# Reading a nanobody interface, mutation by mutation

Target, a SiaC family regulatory phosphoprotein domain-containing protein from Bacteroidota: MEVLKLKGTNVSPEVKFDHIAMTFDISGYSRPENVRDFYLPILKWLEQFVVELSTNRPSISKPIAFNFRLIYFNSSSAKFIFDMITHINAIHAIKFPVMVNWYYDEDDEELKEAGEELSEMADFSFSYYEVKKAK

Starting nanobody (VHH): DVQLVESGGGLVQAGGSLRLSCAASGFAISTNFVYWGRQAPGKGREWVSDIMLLLGLKYYASSVKGRFTISRDNAKNTLYLQMNNLKPEDTALYYCVKENLDIYNPENNVWGQGTQVTVSS

Modelled complex:
């Protein structure tokens, strides 16, 4: 499998999932015109990553951390983000330590609450990080 | 050799049903993504349905949602498409595609030859 690298646009997130460096970041805005075309490759990549972990059983010393640095996502994106969390939870289910770091801008209670709602579907806890506004 | 062979197409009246099969050889569908597409005469290729490997999540084009069901049998190494309540606009060559997961270079995908579905009014 290859590193997943999607360049961000004003309507779609930047995605850098690097299973070699063990760094996993998704950031920016999510309101793509074809939400399925954007997210299905990401979900397929995550499933292949779970298969690789299950097959190879590498020795890892730190939790596998996924960083969600989304500024905004619409309701159609939310469905696919939920499916991403479900796939990340499969890592936990095959006994690898995994975590989600959920970033939200200060004053964005709706985004923080969205992370809290998504975490209820996982068998692991999210960590929440408030991003201060630049002045 | 990596190969995909579709079957189960034919002529059916509107409102009818067909079940398509995609037999894979040279690789396992339990560890490789295979999806259904179609191409109507004189039109571009259209994605129809996908199924995830581990969790079995199923995705459909809006034009077929509620009428078509994707499934697979890993022991037979075969992908299926159950098509119900067929409409004349479903007339197309139906094919399956093995993905290499290179979203920037889909030319490395492997394509079946397809099976013709013709829906008469």
């Amino acid at each position: 499998m290859e590193v997943l690298k999607l360049k961000g646009t004003n309507v779609s997130p930047e995605v850098k999932f690097d299973h070699i460096a063990m760094t996993f970041d998704i950031s920016g805005y999510s309101r793509p015109e074809n939400v399925r075309d954007f997210y299905l490759p990401i979900l397929k990549w995550l499933e292949q990553f779970v298969v690789e972990l299950s097959t190879n059983r590498p020795s890892i010393s730190k939790p596998i951390a996924f960083n969600f640095r989304l500024i905004y996502f619409n309701s159609s994106s939310a469905k696919f983000i939920f499916d991403m969390i479900t796939h990340i939870n499969a890592i936990h289910a095959i006994k690898f330590p995994v975590m989600v770091n959920w970033y939200y801008d200060e004053d964005d209670e709706e985004l923080k609450e969205a992370g809290e709602e998504l975490s209820e579907m996982a068998d692991f806890s999210f960590s929440y990080y408030e991003v201060k506004k630049a002045k | 050799d990596v190969q995909l062979v579709e079957s189960g197409g034919g002529l059916v009246q509107a409102g009818g049903s067909l079940r398509l099969s995609c037999a894979a050889s040279g690789f396992a569908i339990s560890t490789n993504f295979v999806y259904w597409g179609r191409q109507a005469p004189g039109k571009g290729r259209e994605w129809v349905s996908d199924i995830m490997l581990l969790l079995g999540l199923k995705y459909y084009a809006s034009s077929v949602k509620g009428r078509f069901t994707i499934s697979r049998d890993n022991a037979k190494n075969t992908l299926y498409l159950q098509m119900n309540n067929l409409k004349p606009e479903d007339t197309a060559l139906y094919y399956c595609v093995k993905e290499n997961l290179d979203i920037y270079n889909p030319e490395n995908n492997v394509w079946g030859q397809g099976t013709q579905v013709t829906v008469s009014s």

The site centres on the target helix carrying L40, K44, E47 and Q48. Beside it lie a helix carrying F80, D83, T86 and H87, and the target's N-terminal strand. The nanobody reaches it mainly through its loops, CDR1 to CDR3.

Numbering is sequential along each chain, not by an antibody scheme. All mutations are in the binder, and each candidate is built from and compared with the working design, the best so far. Structures and binding effects alike are computed, not measured, and may be mistaken.

## 1. F33W and L53P

F33 in CDR1 rests against target K44, and L53 in CDR2 makes a backbone hydrogen bond to target E47. Where does this candidate stand against the starting design?

Prediction: Behind it, with no reliable pose. Proline lacks a backbone NH and may disrupt the bonding to E47, or tryptophan may be too bulky.

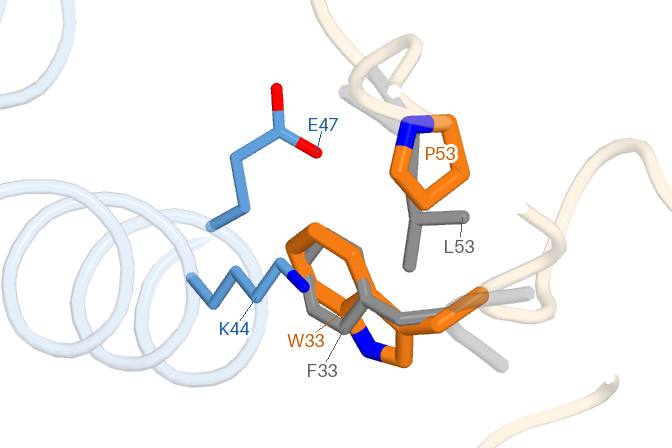
F33W and L53P near target K44 and E47, with old side chains gray, new ones orange and target residues blue. The close-ups each come from a single predicted structure, whose polar contacts are dashed; the text counts only contacts that most of the models share.

## 2. L101P and Y104F

In CDR3, L101 touches target K44 and Q48, while Y104 lies against target K5 and hydrogen-bonds to its backbone. How does binding change?

Prediction: It improves, and both mutations are kept. P101 makes a backbone hydrogen bond to target Q48, which binder F33 now touches too. F104 settles on target L4, L6 and P41, a nonpolar patch that plausibly suits a ring without a hydroxyl.

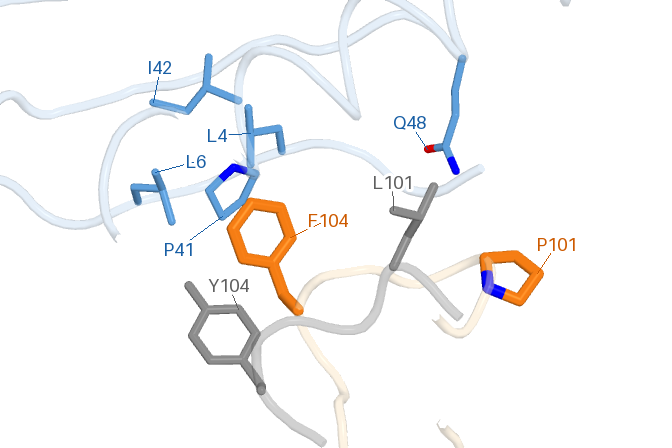
L101P and Y104F near target L4, L6, P41 and Q48.

## 3. L55F and I103N

L55 in CDR2 touches target T86 and H87, and its backbone bonds to target E47. I103 in CDR3 sits against target P41, K44 and W45. Is the pair positive, negative or null for affinity?

Prediction: Negative, most likely. F55 reaches target A90 but loses the E47 bond, and N103 leaves its patch for target E2. Binder P101 also loses its hydrogen bond. New contacts elsewhere apparently cannot repay the lost bonds and nonpolar packing.

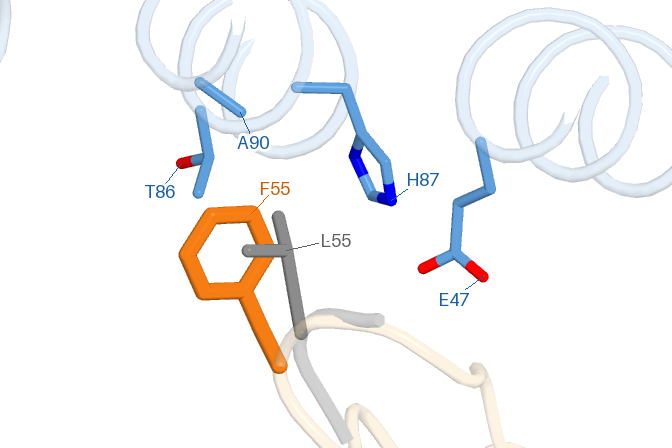
L55F near target E47, T86, H87 and A90.

## 4. L54K and P101T

L54 in CDR2 touches target E47 and V50, with a backbone bond to E47. P101 bonds to target Q48. Does binding survive intact?

Prediction: No, it weakens sharply, and no clear pose emerges. Lysine's charge may suit the nonpolar V50 surface poorly, and threonine may loosen CDR3.

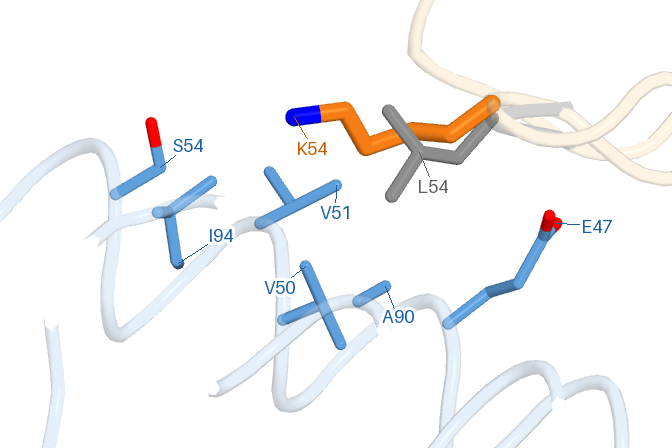
L54K near target E47, V50 and V51.

## 5. M52W and L54R

M52 in CDR2 lies against target K44 and E47, and L54 against target E47 and V50. Where does this candidate stand?

Prediction: Far behind the working design, without a dependable pose. Tryptophan may crowd the helix, while arginine brings charge to a nonpolar contact.

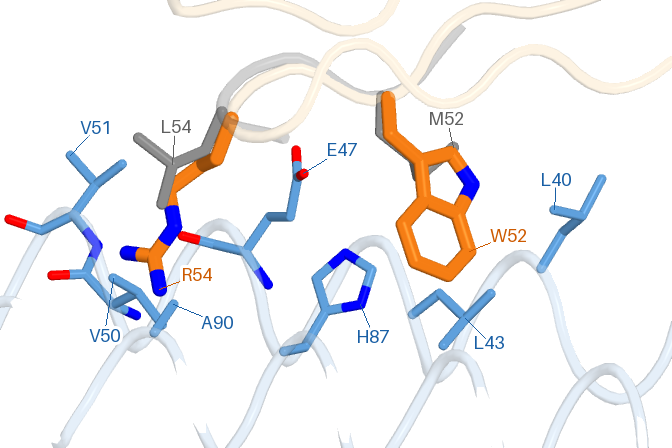
M52W and L54R on the earlier pose, near target L43, E47 and V50.

## 6. Y59T and F104Y

Y59 in CDR2 touches target L40, L43 and F80 and hydrogen-bonds to target D83. F104 covers target L4, L6 and P41. What happens to binding?

Prediction: It is severely impaired, and the pose is uncertain. The starting design tolerates Y104, so suspicion falls mainly on T59, probably too short to reach tyrosine's partners.

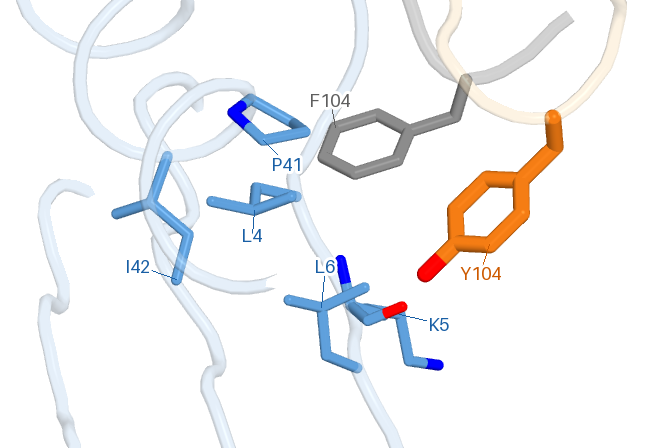
F104Y on the earlier pose, near target L4, L6 and P41.

## 7. F33Y and Y59L

F33 touches target K44 and Q48, while Y59 bridges the two target helices. How does the pair rate for affinity?

Prediction: Strongly negative, with no trustworthy pose. Leucine cannot make the hydrogen bond to target D83, and the added hydroxyl on Y33 may be hard to accommodate.

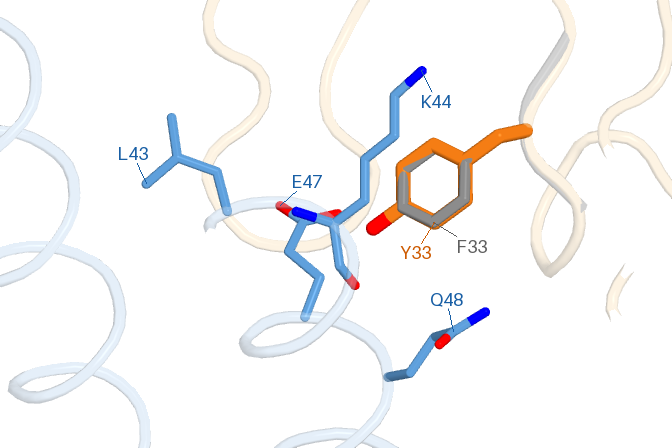
F33Y on the earlier pose, near target K44, E47 and Q48.

## 8. N32Y and M52G

N32 in CDR1 has no lasting target contact, whereas M52 meets target K44 and E47. Does binding hold up?

Prediction: No, it weakens greatly, leaving the pose unresolved. Glycine probably leaves a gap and makes CDR2 more flexible, though N32Y may contribute.

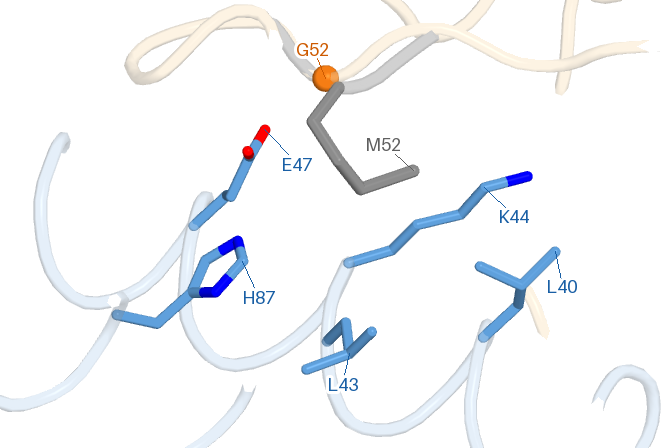
M52G near target L43, K44 and E47.

## 9. I29F and M52L

I29 in CDR1 makes no consistent target contact, and M52 rests on target K44 and E47. Where does this candidate stand?

Prediction: Ahead, and it becomes the working design. L52 keeps both contacts and adds target L43, while F29 still has no regular partner. A snugger fit for leucine is the likely reason, but an indirect effect of F29 remains possible.

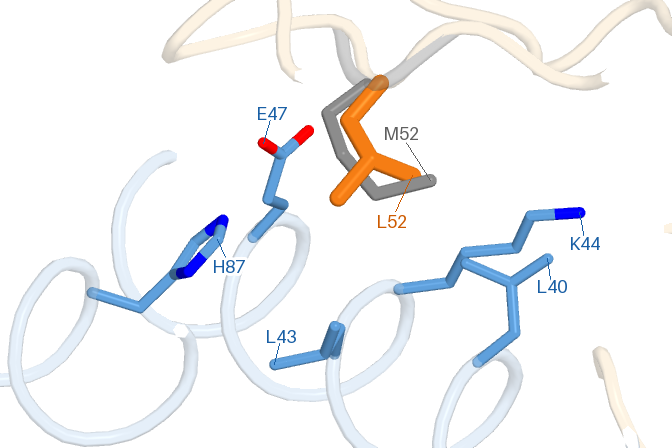
M52L near target L43, K44 and E47.

## 10. L52I and L54Y

L52 touches target L43, K44 and E47, and L54 touches target E47 and V50. What is the binding outcome?

Prediction: Greatly impaired binding, with no settled pose. Isoleucine branches closer to the backbone and tyrosine is larger than leucine, so either could spoil a close fit.

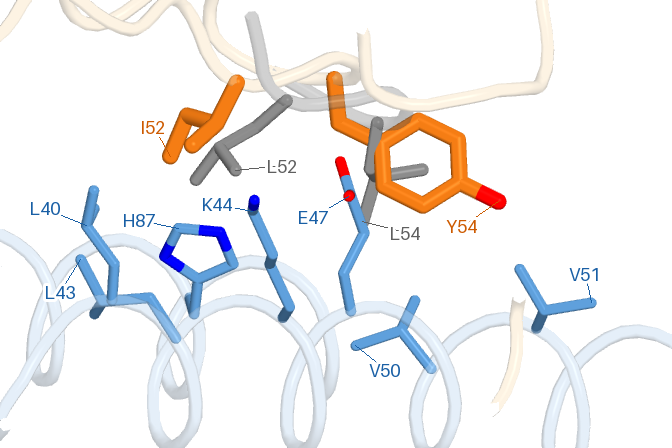
L52I and L54Y near target L43, E47 and V50.

## 11. D50Y and F104R

D50 in CDR2 forms a salt bridge with target K44 and touches target L40. F104 lies on target L4, L6 and P41. Is the effect on affinity positive, negative or null?

Prediction: Strongly negative, and no pose is convincing. Tyrosine cannot keep the salt bridge, and arginine puts charge on a nonpolar patch. Both may be costly.

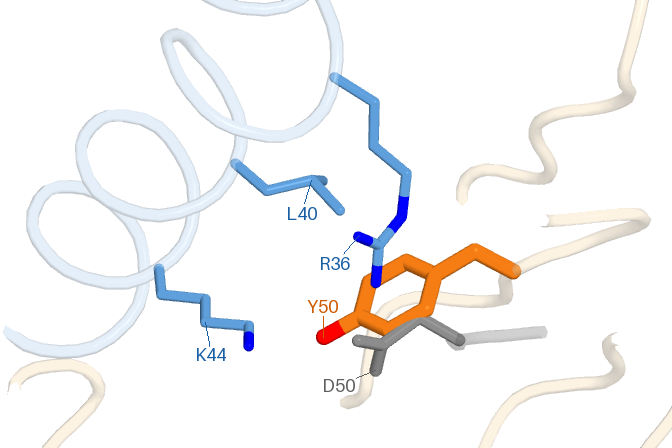
D50Y near target R36, L40 and K44.

## 12. L52W and Y59F

L52 sits against target L43, K44 and E47. Y59 touches target L40 and F80 and bonds to target D83. Does binding survive intact?

Prediction: No, it falls steeply, with no reliable pose. Tryptophan may overfill its site, and phenylalanine lacks the hydroxyl for the D83 bond.

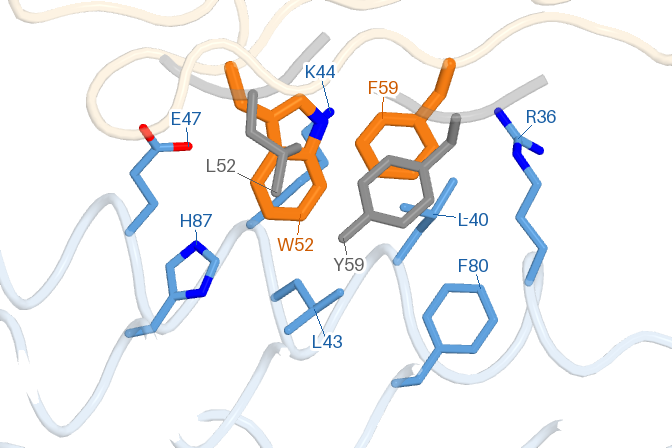
L52W and Y59F near target L40, L43, E47 and F80.

## 13. F33T and Y59F

F33 covers target K44 and Q48, and Y59 bonds to target D83. How does this candidate compare with the working design?

Prediction: Far behind, its placement uncertain. A second loss involving Y59F suggests that the hydroxyl matters, but threonine also removes the ring at position 33, so the causes cannot be separated.

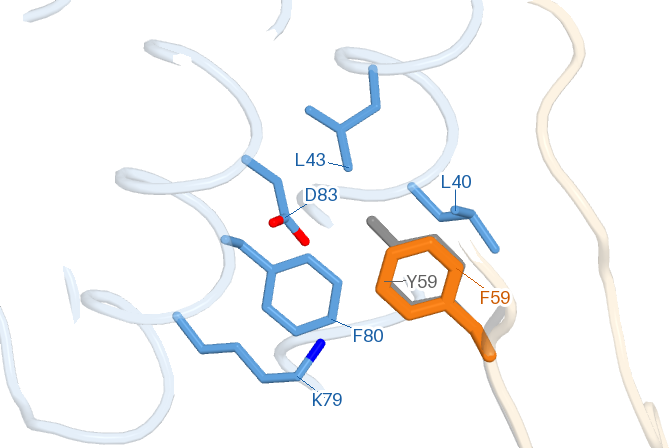
Y59F on the earlier pose, near target L40, F80 and D83.

## 14. L53M and D102N

L53 meets target E47 through a backbone hydrogen bond, and D102 in CDR3 only grazes target E2. How does binding respond?

Prediction: It improves, and both mutations carry forward. M53 keeps the bond and adds packing against target E47 and Q48, although binder W47 loses contact with target L40. N102 still only brushes E2. The gain may come from the added packing, from removing a negative charge near that glutamate, or both.

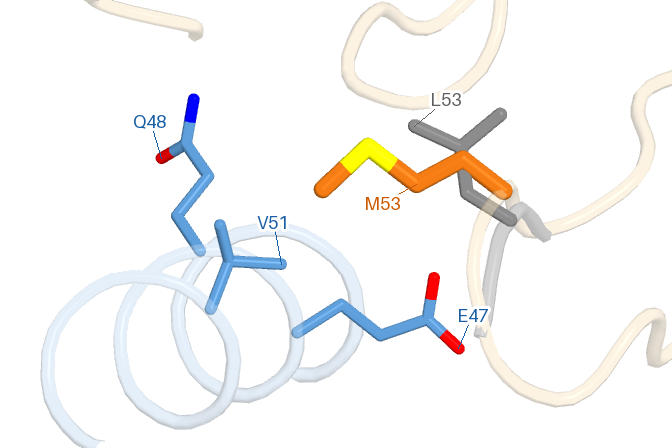
L53M near target E47, Q48 and V51.

## 15. M53Q and L55Y

M53 lies along target E47 and Q48. L55 touches target T86 and H87, with a backbone bond to target E47. How does the pair rate for affinity?

Prediction: Strongly negative. Q53 keeps its backbone bond but loses its packing. Y55 trades target H87 for A90 and loses the E47 bond, as F55 does, suggesting that a large ring here displaces the loop.

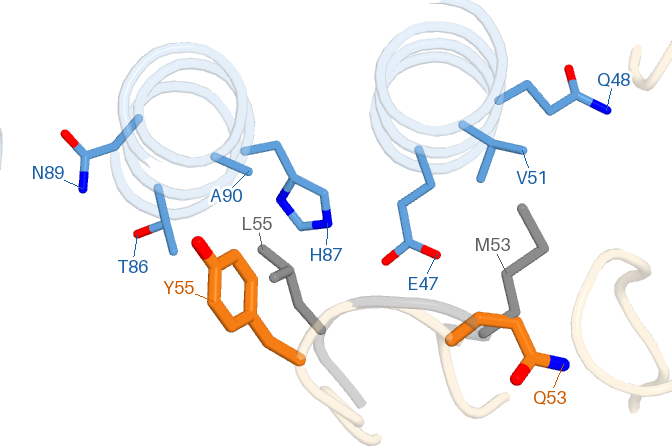
M53Q and L55Y near target E47, Q48, T86 and A90.

## 16. F33Q and L55H

F33 now touches target K44, E47 and Q48, while L55 links target E47, T86 and H87. Is binding preserved?

Prediction: No, it weakens greatly, and the nanobody docks differently. Q33 just skims target Y72, and H55 hydrogen-bonds to target D105. Making two nonpolar contacts polar may remove much of what favors the original site.

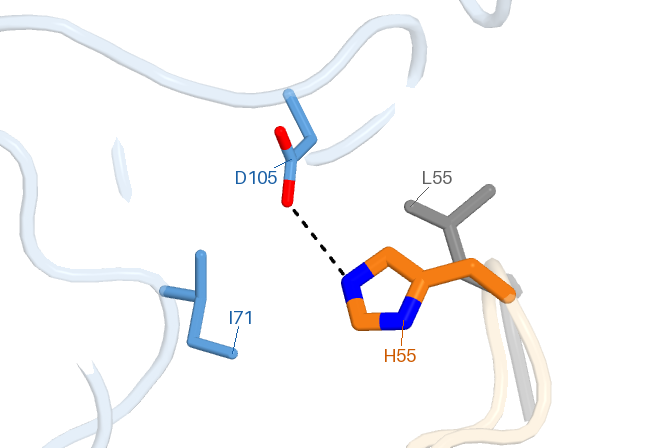
L55H near target I71 and D105, with the old binder laid onto the new pose.

## 17. L52Y and L54M

L52 and L54 both touch target E47, with L52 also on target L43 and K44, and L54 on target V50. Where does this candidate stand?

Prediction: Far behind, with no clear pose. Tyrosine, like tryptophan, is probably too large for position 52. The part played by M54 is unknown.

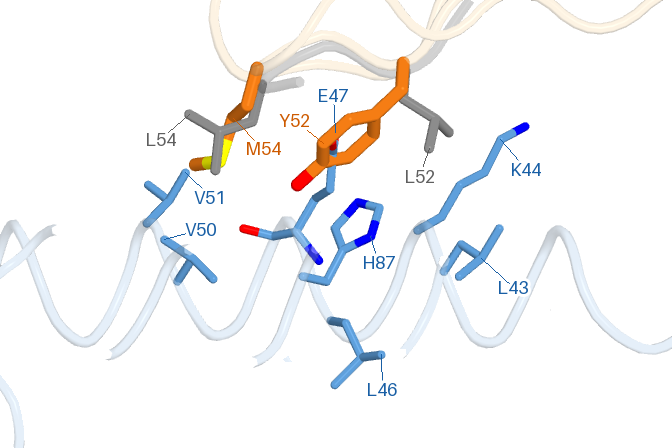
L52Y and L54M on the earlier pose, near target L43, E47 and V50.

## 18. L52M and P101L

Both mutations restore starting residues. L52 touches target L43, K44 and E47, and the P101 backbone bonds to target Q48. What happens to binding?

Prediction: It is impaired. M52 and L101 keep the same partners, and binder N102 gains a hydrogen bond to target E2, so the contacts do not explain the loss.

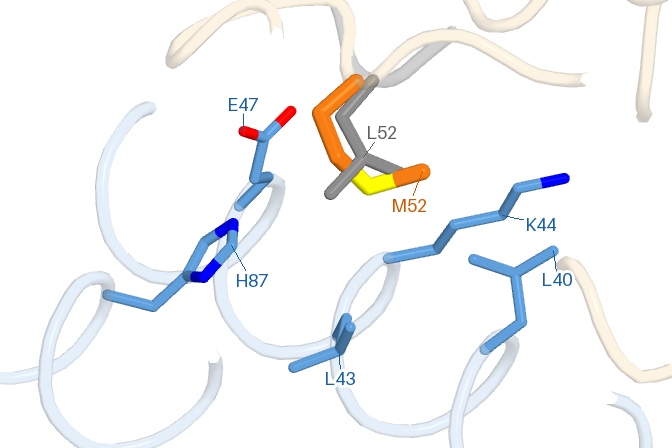
L52M near target L43, K44 and E47.

## What this target wants

The best design carries I29F, M52L, L53M, L101P, D102N and Y104F, and is predicted to bind far better than the start.

Final sequence: DVQLVESGGGLVQAGGSLRLSCAASGFAFSTNFVYWGRQAPGKGREWVSDILMLLGLKYYASSVKGRFTISRDNAKNTLYLQMNNLKPEDTALYYCVKENPNIFNPENNVWGQGTQVTVSS

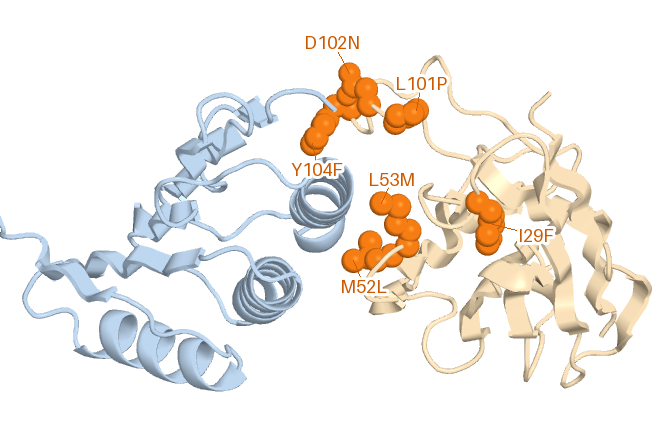
The final complex, with the target pale blue, the binder pale orange and the mutated side chains as orange spheres.

The predictions favor a binder built around target K44 and E47. Acidic binder residues D50 and E99 pair with K44, while the backbone at binder positions 53 to 55 hydrogen-bonds to E47.

Around this core they favor closely fitting nonpolar side chains: phenylalanine at 33, leucine at 52, 54 and 55, and methionine at 53. Tyrosine at 59 offers both a ring for target L40 and F80 and a hydroxyl for target D83. In CDR3, the favored set is proline at 101, neutral asparagine at 102, isoleucine at 103 against target P41 and W45, and phenylalanine at 104 against target L4 and L6.

The predictions argue against aromatic rings at 52 or 55, glycine at 52, proline at 53, positive charge at 54 or 104, and replacing binder F33, D50, Y59 or I103. Because every candidate changes two residues, each preference for a single position remains an inference.